A helical minibinder against Sphingobacterium 5-oxoprolinase

A tyrosine on the target's first helix stood out at this site, with a proline and a histidine just before it and, nearby, a second helix and a stretch of strand. The target was 5-oxoprolinase from Sphingobacterium, possibly a single domain of it, and the binder was an 81-residue minibinder. All structures and outcomes here came from computational prediction, and none was confirmed by experiment.

Target: MQTPHELYQHLVQNFHHYSIKELVNLNNDLVRNASWGTQKAAFRTAVLNSLARKGVNLSRIISHDDGFTTVQLVAVELGEDNTLIPLAC

Starting binder: SNAFRFSLTLLVADARNALRLVRKKKFAGHPEMRRLRREFYEALRAVKREGTRENMERLFNIAARVSEFVDRLLAEERARQ

The two are predicted to dock like this:
């Protein structure tokens, strides 16, 4: 049985071969598709990590409020300066 | 590595947000949620005390389980409406 961490590591390895556009599409599929099941958290974390490792700026979907970091589960588009822009909720 | 620590930070943030939503939705009494919450904070304290690879992997796994369980609870609530 594969743990979330083991899945995450496998995905990050495979995502080295994905383009930024493909990873953005994967994030958006995750957000929009309820059928991803029990591994969604590890999968999305791997997508976001892989985007960050490719130089994509995640600052627009990460917020710091009252000492808490939060990460928005939202669809995005790639904007200027290689920054993920959240699409309106 | 720094990459793993970044991912762990994101996942922990997701789990804390999920636990905040449970409190707002009054699901805090769910037995599995109480167990996951306890395990999550125990794992978080262990990493803060000693940031070994083993402790960080354990925290990653429990944080993922918290987020996934809360997503399931919210989906079930929507289906009942």
């Amino acid at each position: 049985m594969q743990t979330p961490h083991e899945l995450y590591q496998h995905l990050v390895q495979n995502f080295h071969h994905y383009s930024i556009k493909e990873l953005v599409n994967l994030n958006n599929d995750l957000v929009r598709n309820a059928s991803w099941g029990t591994q969604k958290a590890a999968f999305r974390t791997a997508v976001l990590n892989s985007l960050a490792r490719k130089g994509v700026n995640l600052s627009r979907i990460i917020s710091h409020d009252d000492g808490f970091t939060t990460v928005q589960l939202v669809a995005v588009e790639l904007g200027e300066d290689n920054t993920l822009i959240p699409l309106a909720c | 590595s720094n990459a793993f620590r970044f991912s762990l930070t994101l996942l922990v943030a997701d789990a804390r947000n999920a636990l905040r939503l449970v409190r707002k939705k009054k699901f805090a009494g769910h037995p599995e949620m109480r167990r996951l919450r306890r395990e999550f904070y125990e794992a978080l304290r262990a990493v803060k005390r000693e940031g070994t690879r083993e402790n960080m992997e354990r925290l990653f796994n429990i944080a993922a389980r918290v987020s996934e369980f809360v997503d399931r609870l919210l989906a079930e609530e929507r289906a009942r409406q």

In the starting model, binder helix 1 ran past the target's Y8, N49 and A52 toward T69 and V71. Binder helix 3 covered target P4 and H5, set its F60 against Y8, and reached Q39. Every swap below was made in the binder, and each variant was compared with the working design, meaning the best one up to that point.

Variant 1. F6→L replaced a helix 1 phenylalanine that rested against target A52 and L58. The variant was predicted to bind worse and was set aside. Leucine only grazed target N49 and A52, probably because it was too short to cover the hydrophobic patch that the ring had reached. Elsewhere, binder D14 lost a salt bridge to target R44, while binder E68 gained a hydrogen bond to the backbone of target Q39.

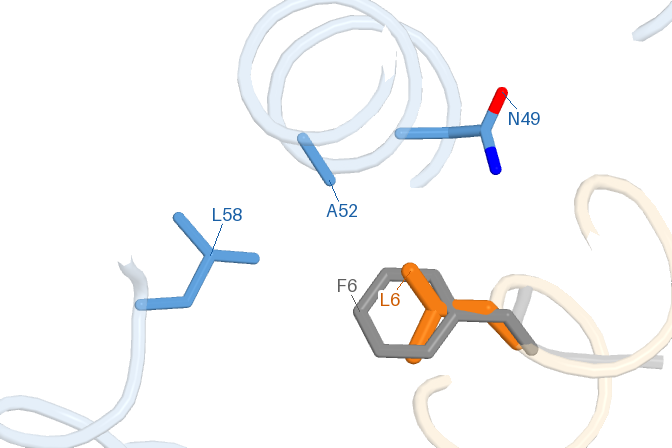
F6→L beside target N49, A52 and L58, with the old side chain in gray, the new one in orange and target residues in blue. Only one of the repeated predictions is pictured each time, with dashes for its possible hydrogen bonds; the text goes by what most predictions agree on, which may be fewer bonds.

Variant 2. A3→S changed a residue near the start of helix 1 whose backbone was hydrogen-bonded to target N49. Predicted binding was far better, and this became the working design. Serine kept the backbone bond and added one from its side chain to N49. A small hydroxyl suits an asparagine amide, and it likely helped secure this end of the helix. Binder E68 also shifted, leaving target T38 and bonding to the backbone of Q39.

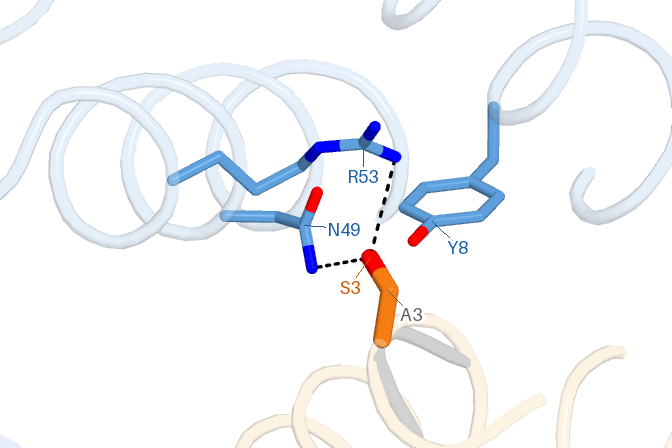
A3→S with target Y8, N49 and R53.

Variant 3. E57→D and A64→I came together on helix 3, where the glutamate had lain against target H5 and the alanine against target P4. The pair was predicted to bind far worse and was dropped. Aspartate hydrogen-bonded to H5, and isoleucine touched target P4, A41 and A42, but binder F60 came away from target P4 and T45, and binder F4 from target Y8. The bulkier isoleucine may have wedged the helix off the surface, although neither swap was tested alone.

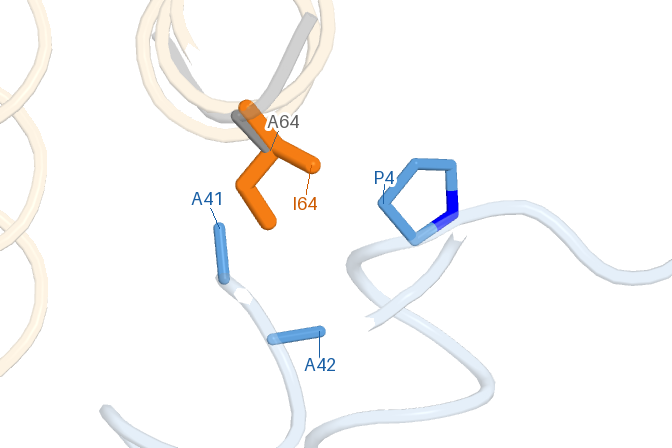
A64→I with target P4, A41 and A42.

Variant 4. D14→M was combined with E68→D. The aspartate on helix 1 had only brushed target R44 and V71, while the glutamate on helix 3 had leaned on target Q39 and hydrogen-bonded to the backbone of Q39 and K40. This variant was also predicted to bind far worse and was discarded. The model could not place it on the target with confidence, so there were no reliable contacts to read. Removing a negative charge near R44 was one possible cause, but the two swaps could not be separated.

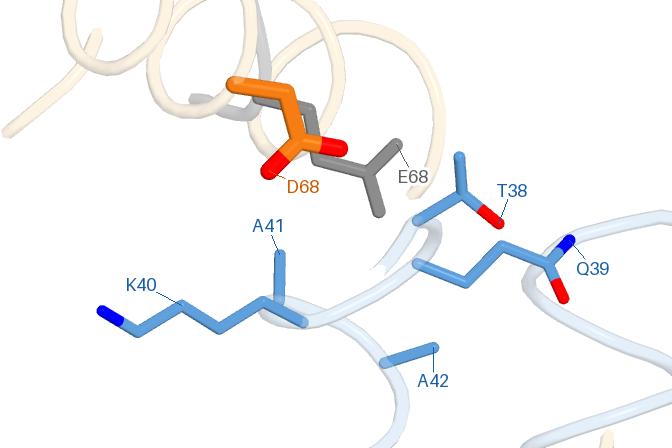
E68→D near target T38 through A42, with the variant overlaid on the earlier design's pose.

Variant 5. L10→V and E68→Q altered a leucine nestled against target L48, I62 and V71, and the glutamate bonded to the backbone of target Q39 and K40. Together they gave far worse predicted binding, and neither was kept. Valine reached only V71, and glutamine moved over to target T38, touching it and bonding to its backbone. Thinner hydrophobic packing and the loss of a carboxylate suited to backbone NH groups were both plausible causes.

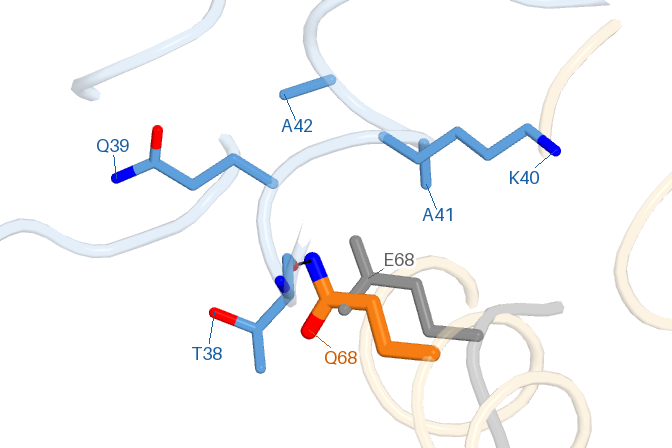
E68→Q near target T38, Q39, K40, A41 and A42.

Variant 6. F4→T removed a ring that lay against target H5 and Y8, and E68→D shortened the acid beside target Q39 and K40. Predicted binding was about the same, so the working design stood. Threonine made no lasting contact, whereas aspartate stayed against Q39 and bonded to the backbone of target Q39, K40 and A41. A loss at one position may have offset a gain at the other, or both effects may have been small.

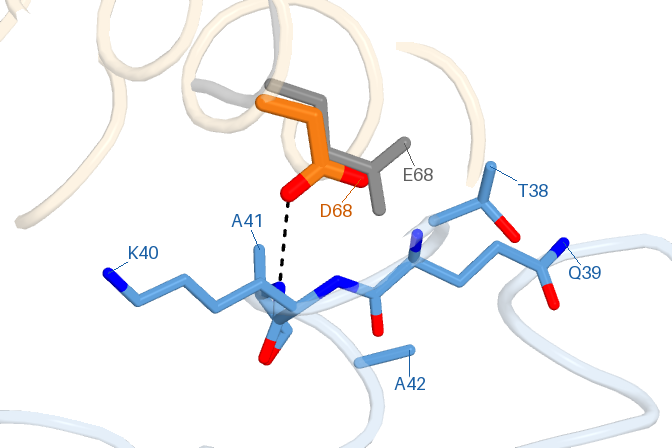
E68→D, made alongside F4→T, near target T38 through A42.

Variant 7. K25→R exchanged one positive residue for another at a helix 1 position with no consistent target contact. The prediction hardly moved, and the swap was not kept. Arginine likewise stayed clear of the target, which probably left it nothing to influence.

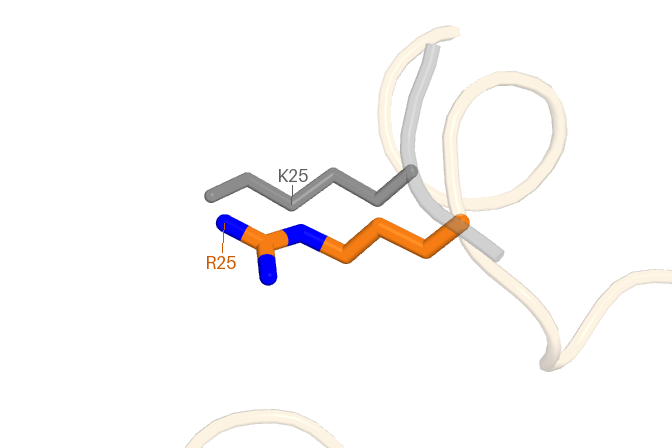
K25→R, with no target residue close enough to be drawn.

Variant 8. V22→A changed a helix 1 residue away from the interface, and S67→V changed a helix 3 serine that just skimmed target A41. The variant was predicted to bind better, and both swaps entered the working design. Valine settled against A41, as did binder E68, while binder L11 drew back from it. Alanine 22 still made no steady contact. A nonpolar side chain against the A41 methyl group was the likelier explanation, though an indirect effect of alanine on the binder's helix could not be excluded.

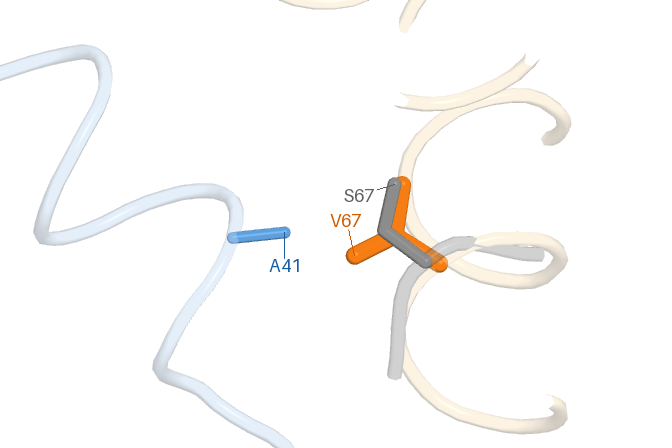
S67→V with target A41.

Variant 9. E68→D was now made alone, at a point when the glutamate lay against target T38, Q39 and A41. Better binding was predicted, and the swap was carried forward. Aspartate remained against Q39 and hydrogen-bonded to the backbone of target K40 and A41. The shorter side chain probably held its carboxylate where backbone NH groups were exposed at the start of a target helix. This suggested that the other swaps had held back variants 4 and 6, though those variants also lacked A22 and V67 in the binder.

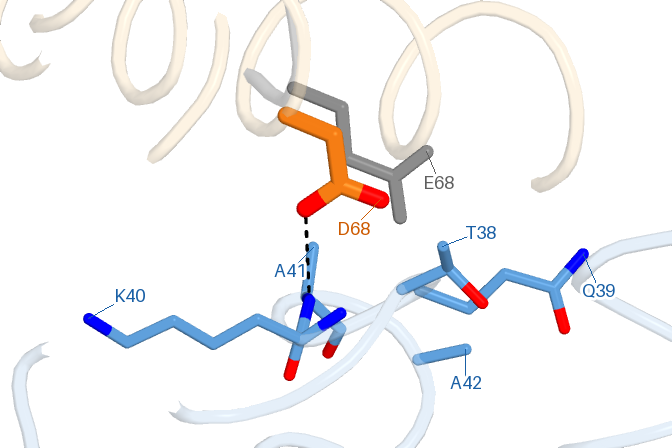
E68→D as a single swap, near target T38, Q39, K40, A41 and A42.

Variant 10. R65→Y replaced a helix 3 arginine that rested on target P4. The variant was predicted to bind about as well as the working design, which was retained. Tyrosine met the same proline, suggesting that either a ring or the long stem of arginine could supply this contact.

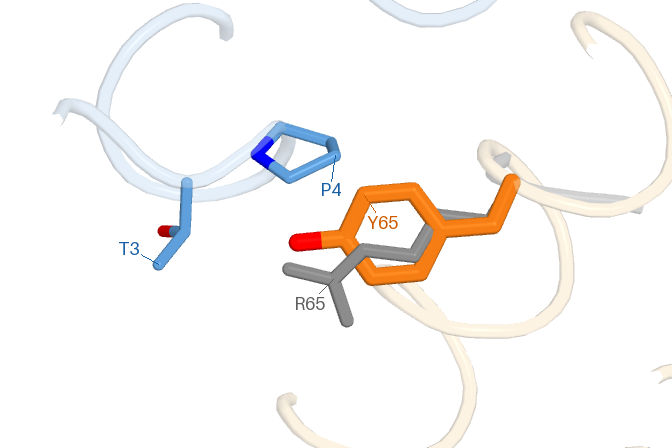
R65→Y with target T3 and P4.

Variant 11. F6→P returned to the phenylalanine against target A52 and L58. Predicted binding was worse, and phenylalanine stayed. Proline held no steady contact, and binder L10 slipped off target L48. Like leucine, proline apparently lacked the reach for this patch, and it may also have disturbed the helix.

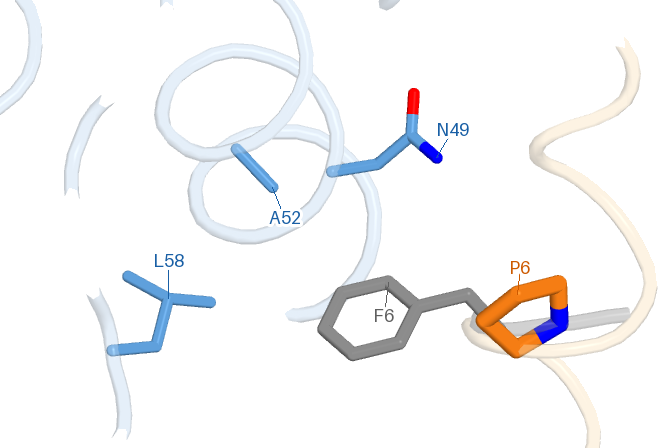
F6→P with target N49, A52 and L58.

Variant 12. L11→I changed a helix 1 leucine in only glancing contact with target A41 and T45. No real difference in binding was predicted, and the swap was left out. Isoleucine sat more firmly against A41, and binder F6 picked up target I62. The contacts did not explain why these additions brought no benefit.

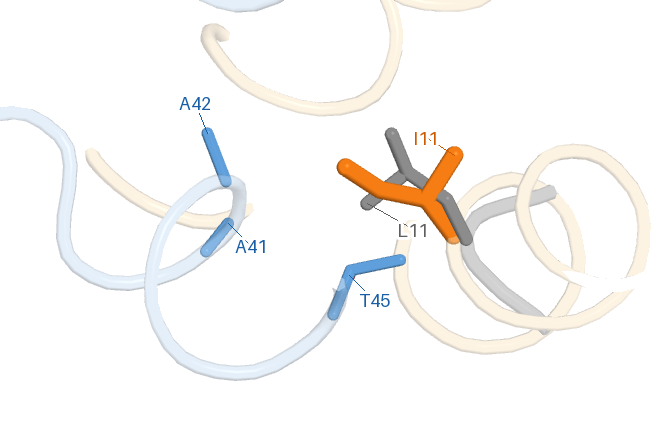
L11→I with target A41, A42 and T45.

Variant 13. R53→Q removed the charge from a helix 3 arginine that lightly touched target H5 and Q9. Predicted binding stayed level, and the binder kept its arginine. Glutamine only brushed H5, consistent with a position at the fringe of the interface.

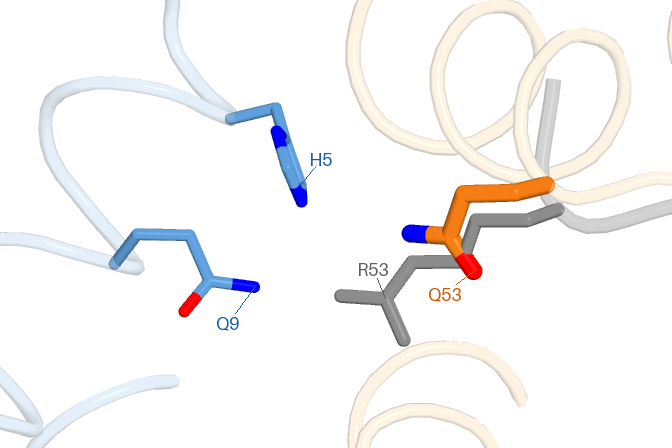
Binder R53→Q with target H5 and Q9.

Variant 14. D14→E lengthened an acid that by then only grazed target V71. The variant was predicted to bind much as before and was not adopted. Glutamate formed a salt bridge with target R44 and lay against target V71 and L73, while binder F6 gained contact with target I62. The cost of ordering a longer side chain and stripping water from the charges may have cancelled the benefit.

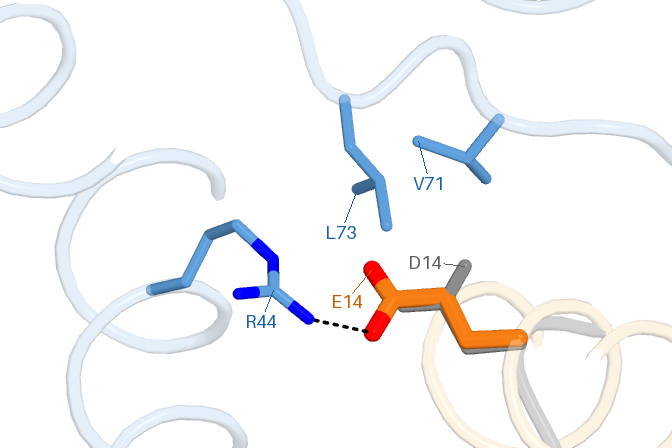
D14→E with target R44, V71 and L73.

Variant 15. N17→D added a charge to a helix 1 residue that skirted target T69, T70 and V71. This left predicted binding essentially unchanged, and asparagine remained. Aspartate just reached T70 and V71, probably too loosely for its charge to matter.

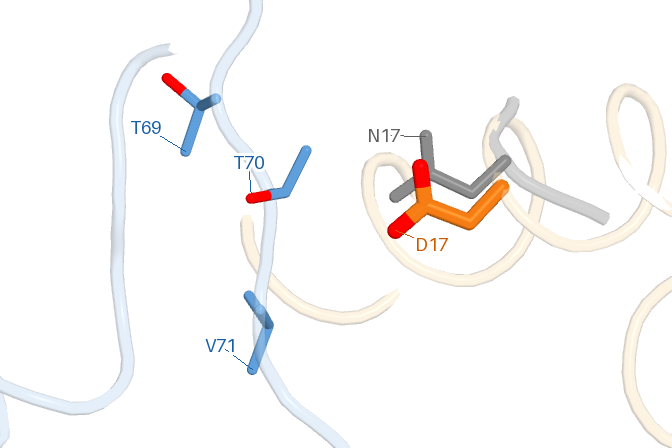
N17→D with target T69, T70 and V71.

Variant 16. E57→Q neutralized the glutamate lying against target H5. The two designs were predicted to bind about equally, so the working design held. Glutamine kept the contact, implying that it did not depend on a negative charge.

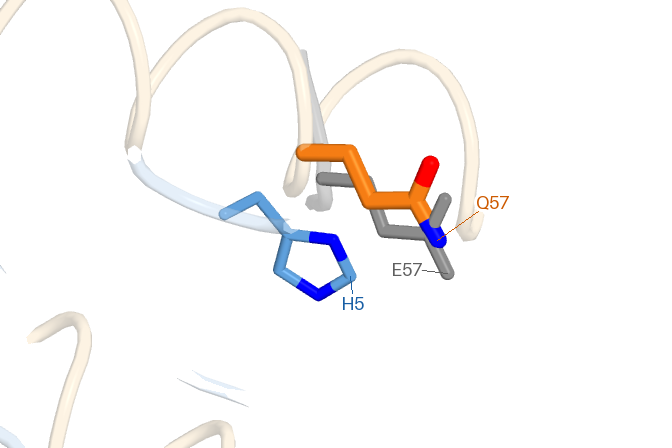
E57→Q with target H5.

Variant 17. S7→N was paired with E57→P. The serine had touched target Y8 and hydrogen-bonded to both Y8 and N49, and the glutamate had rested on target H5. Far worse binding was predicted, and both swaps were dropped. Asparagine lay against target T45 and N49 without those bonds, while proline still touched H5. Binder F6 lost target A52 and L58, and binder L10 lost target L48. The larger residue at position 7 may have lifted helix 1, or proline may have distorted helix 3.

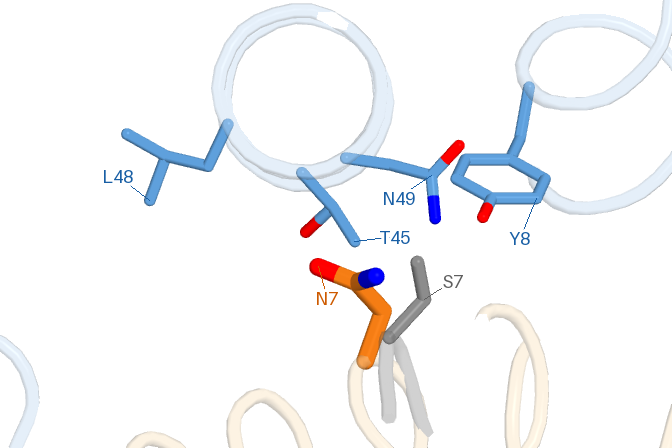
S7→N with target Y8, T45, L48 and N49.

Variant 18. S7→A removed just the hydroxyl that bonded to target Y8 and N49. Predicted binding was about unchanged, and serine was retained. Alanine fitted against both residues, while binder S3 lost its backbone bond to N49 and gained contact with target R53. Small size thus seemed more important at position 7 than hydrogen bonding, so the lost bonds alone were unlikely to explain variant 17.

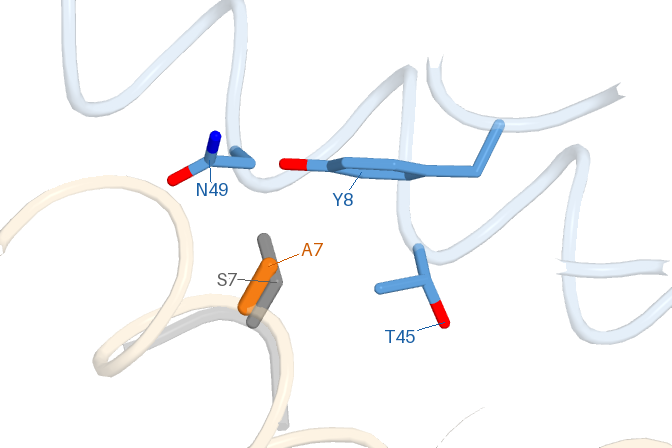
S7→A with target Y8, T45 and N49.

The best design overall was variant 9, carrying A3→S, V22→A, S67→V and E68→D. It was predicted to bind far better than the starting design, with a confidently modelled interface that also included a salt bridge from binder D71 to target K40.

Final binder: SNSFRFSLTLLVADARNALRLARKKKFAGHPEMRRLRREFYEALRAVKREGTRENMERLFNIAARVVDFVDRLLAEERARQ

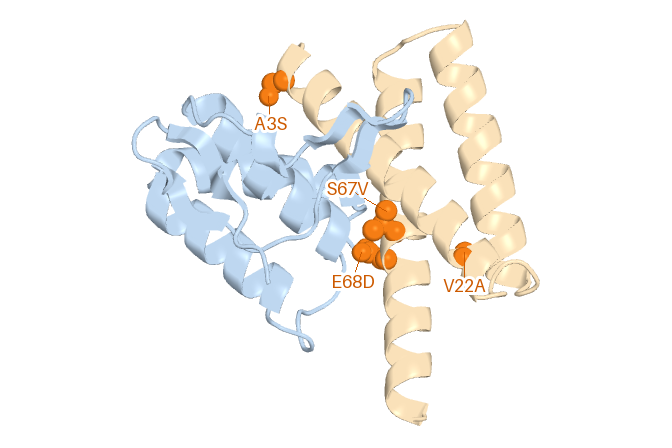
The final complex, with the target in pale blue, the binder in pale orange and the side chains that differ from the start as orange spheres.

The predictions favored a binder with polar anchors on both contacting helices: serine at position 3 for target N49, and aspartate at 68 for the backbone of target K40 and A41. They also favored phenylalanine at binder position 6 over target A52 and L58. Less certainly, since the evidence involved paired swaps, they favored leucine at 10 for target L48, I62 and V71, valine at 67 for target A41, and small residues at 7 and 64. Binder F60 and N61 sat against the target's first helix in the final model but were never varied. Binder positions 11, 14, 17, 25, 53, 57 and 65 each tolerated a single swap without a predicted gain. The changes to avoid were leucine or proline at position 6 and, tentatively, bulk at 7 or 64, a shorter side chain at 10, methionine at 14, aspartate or proline at 57, and glutamine at 68.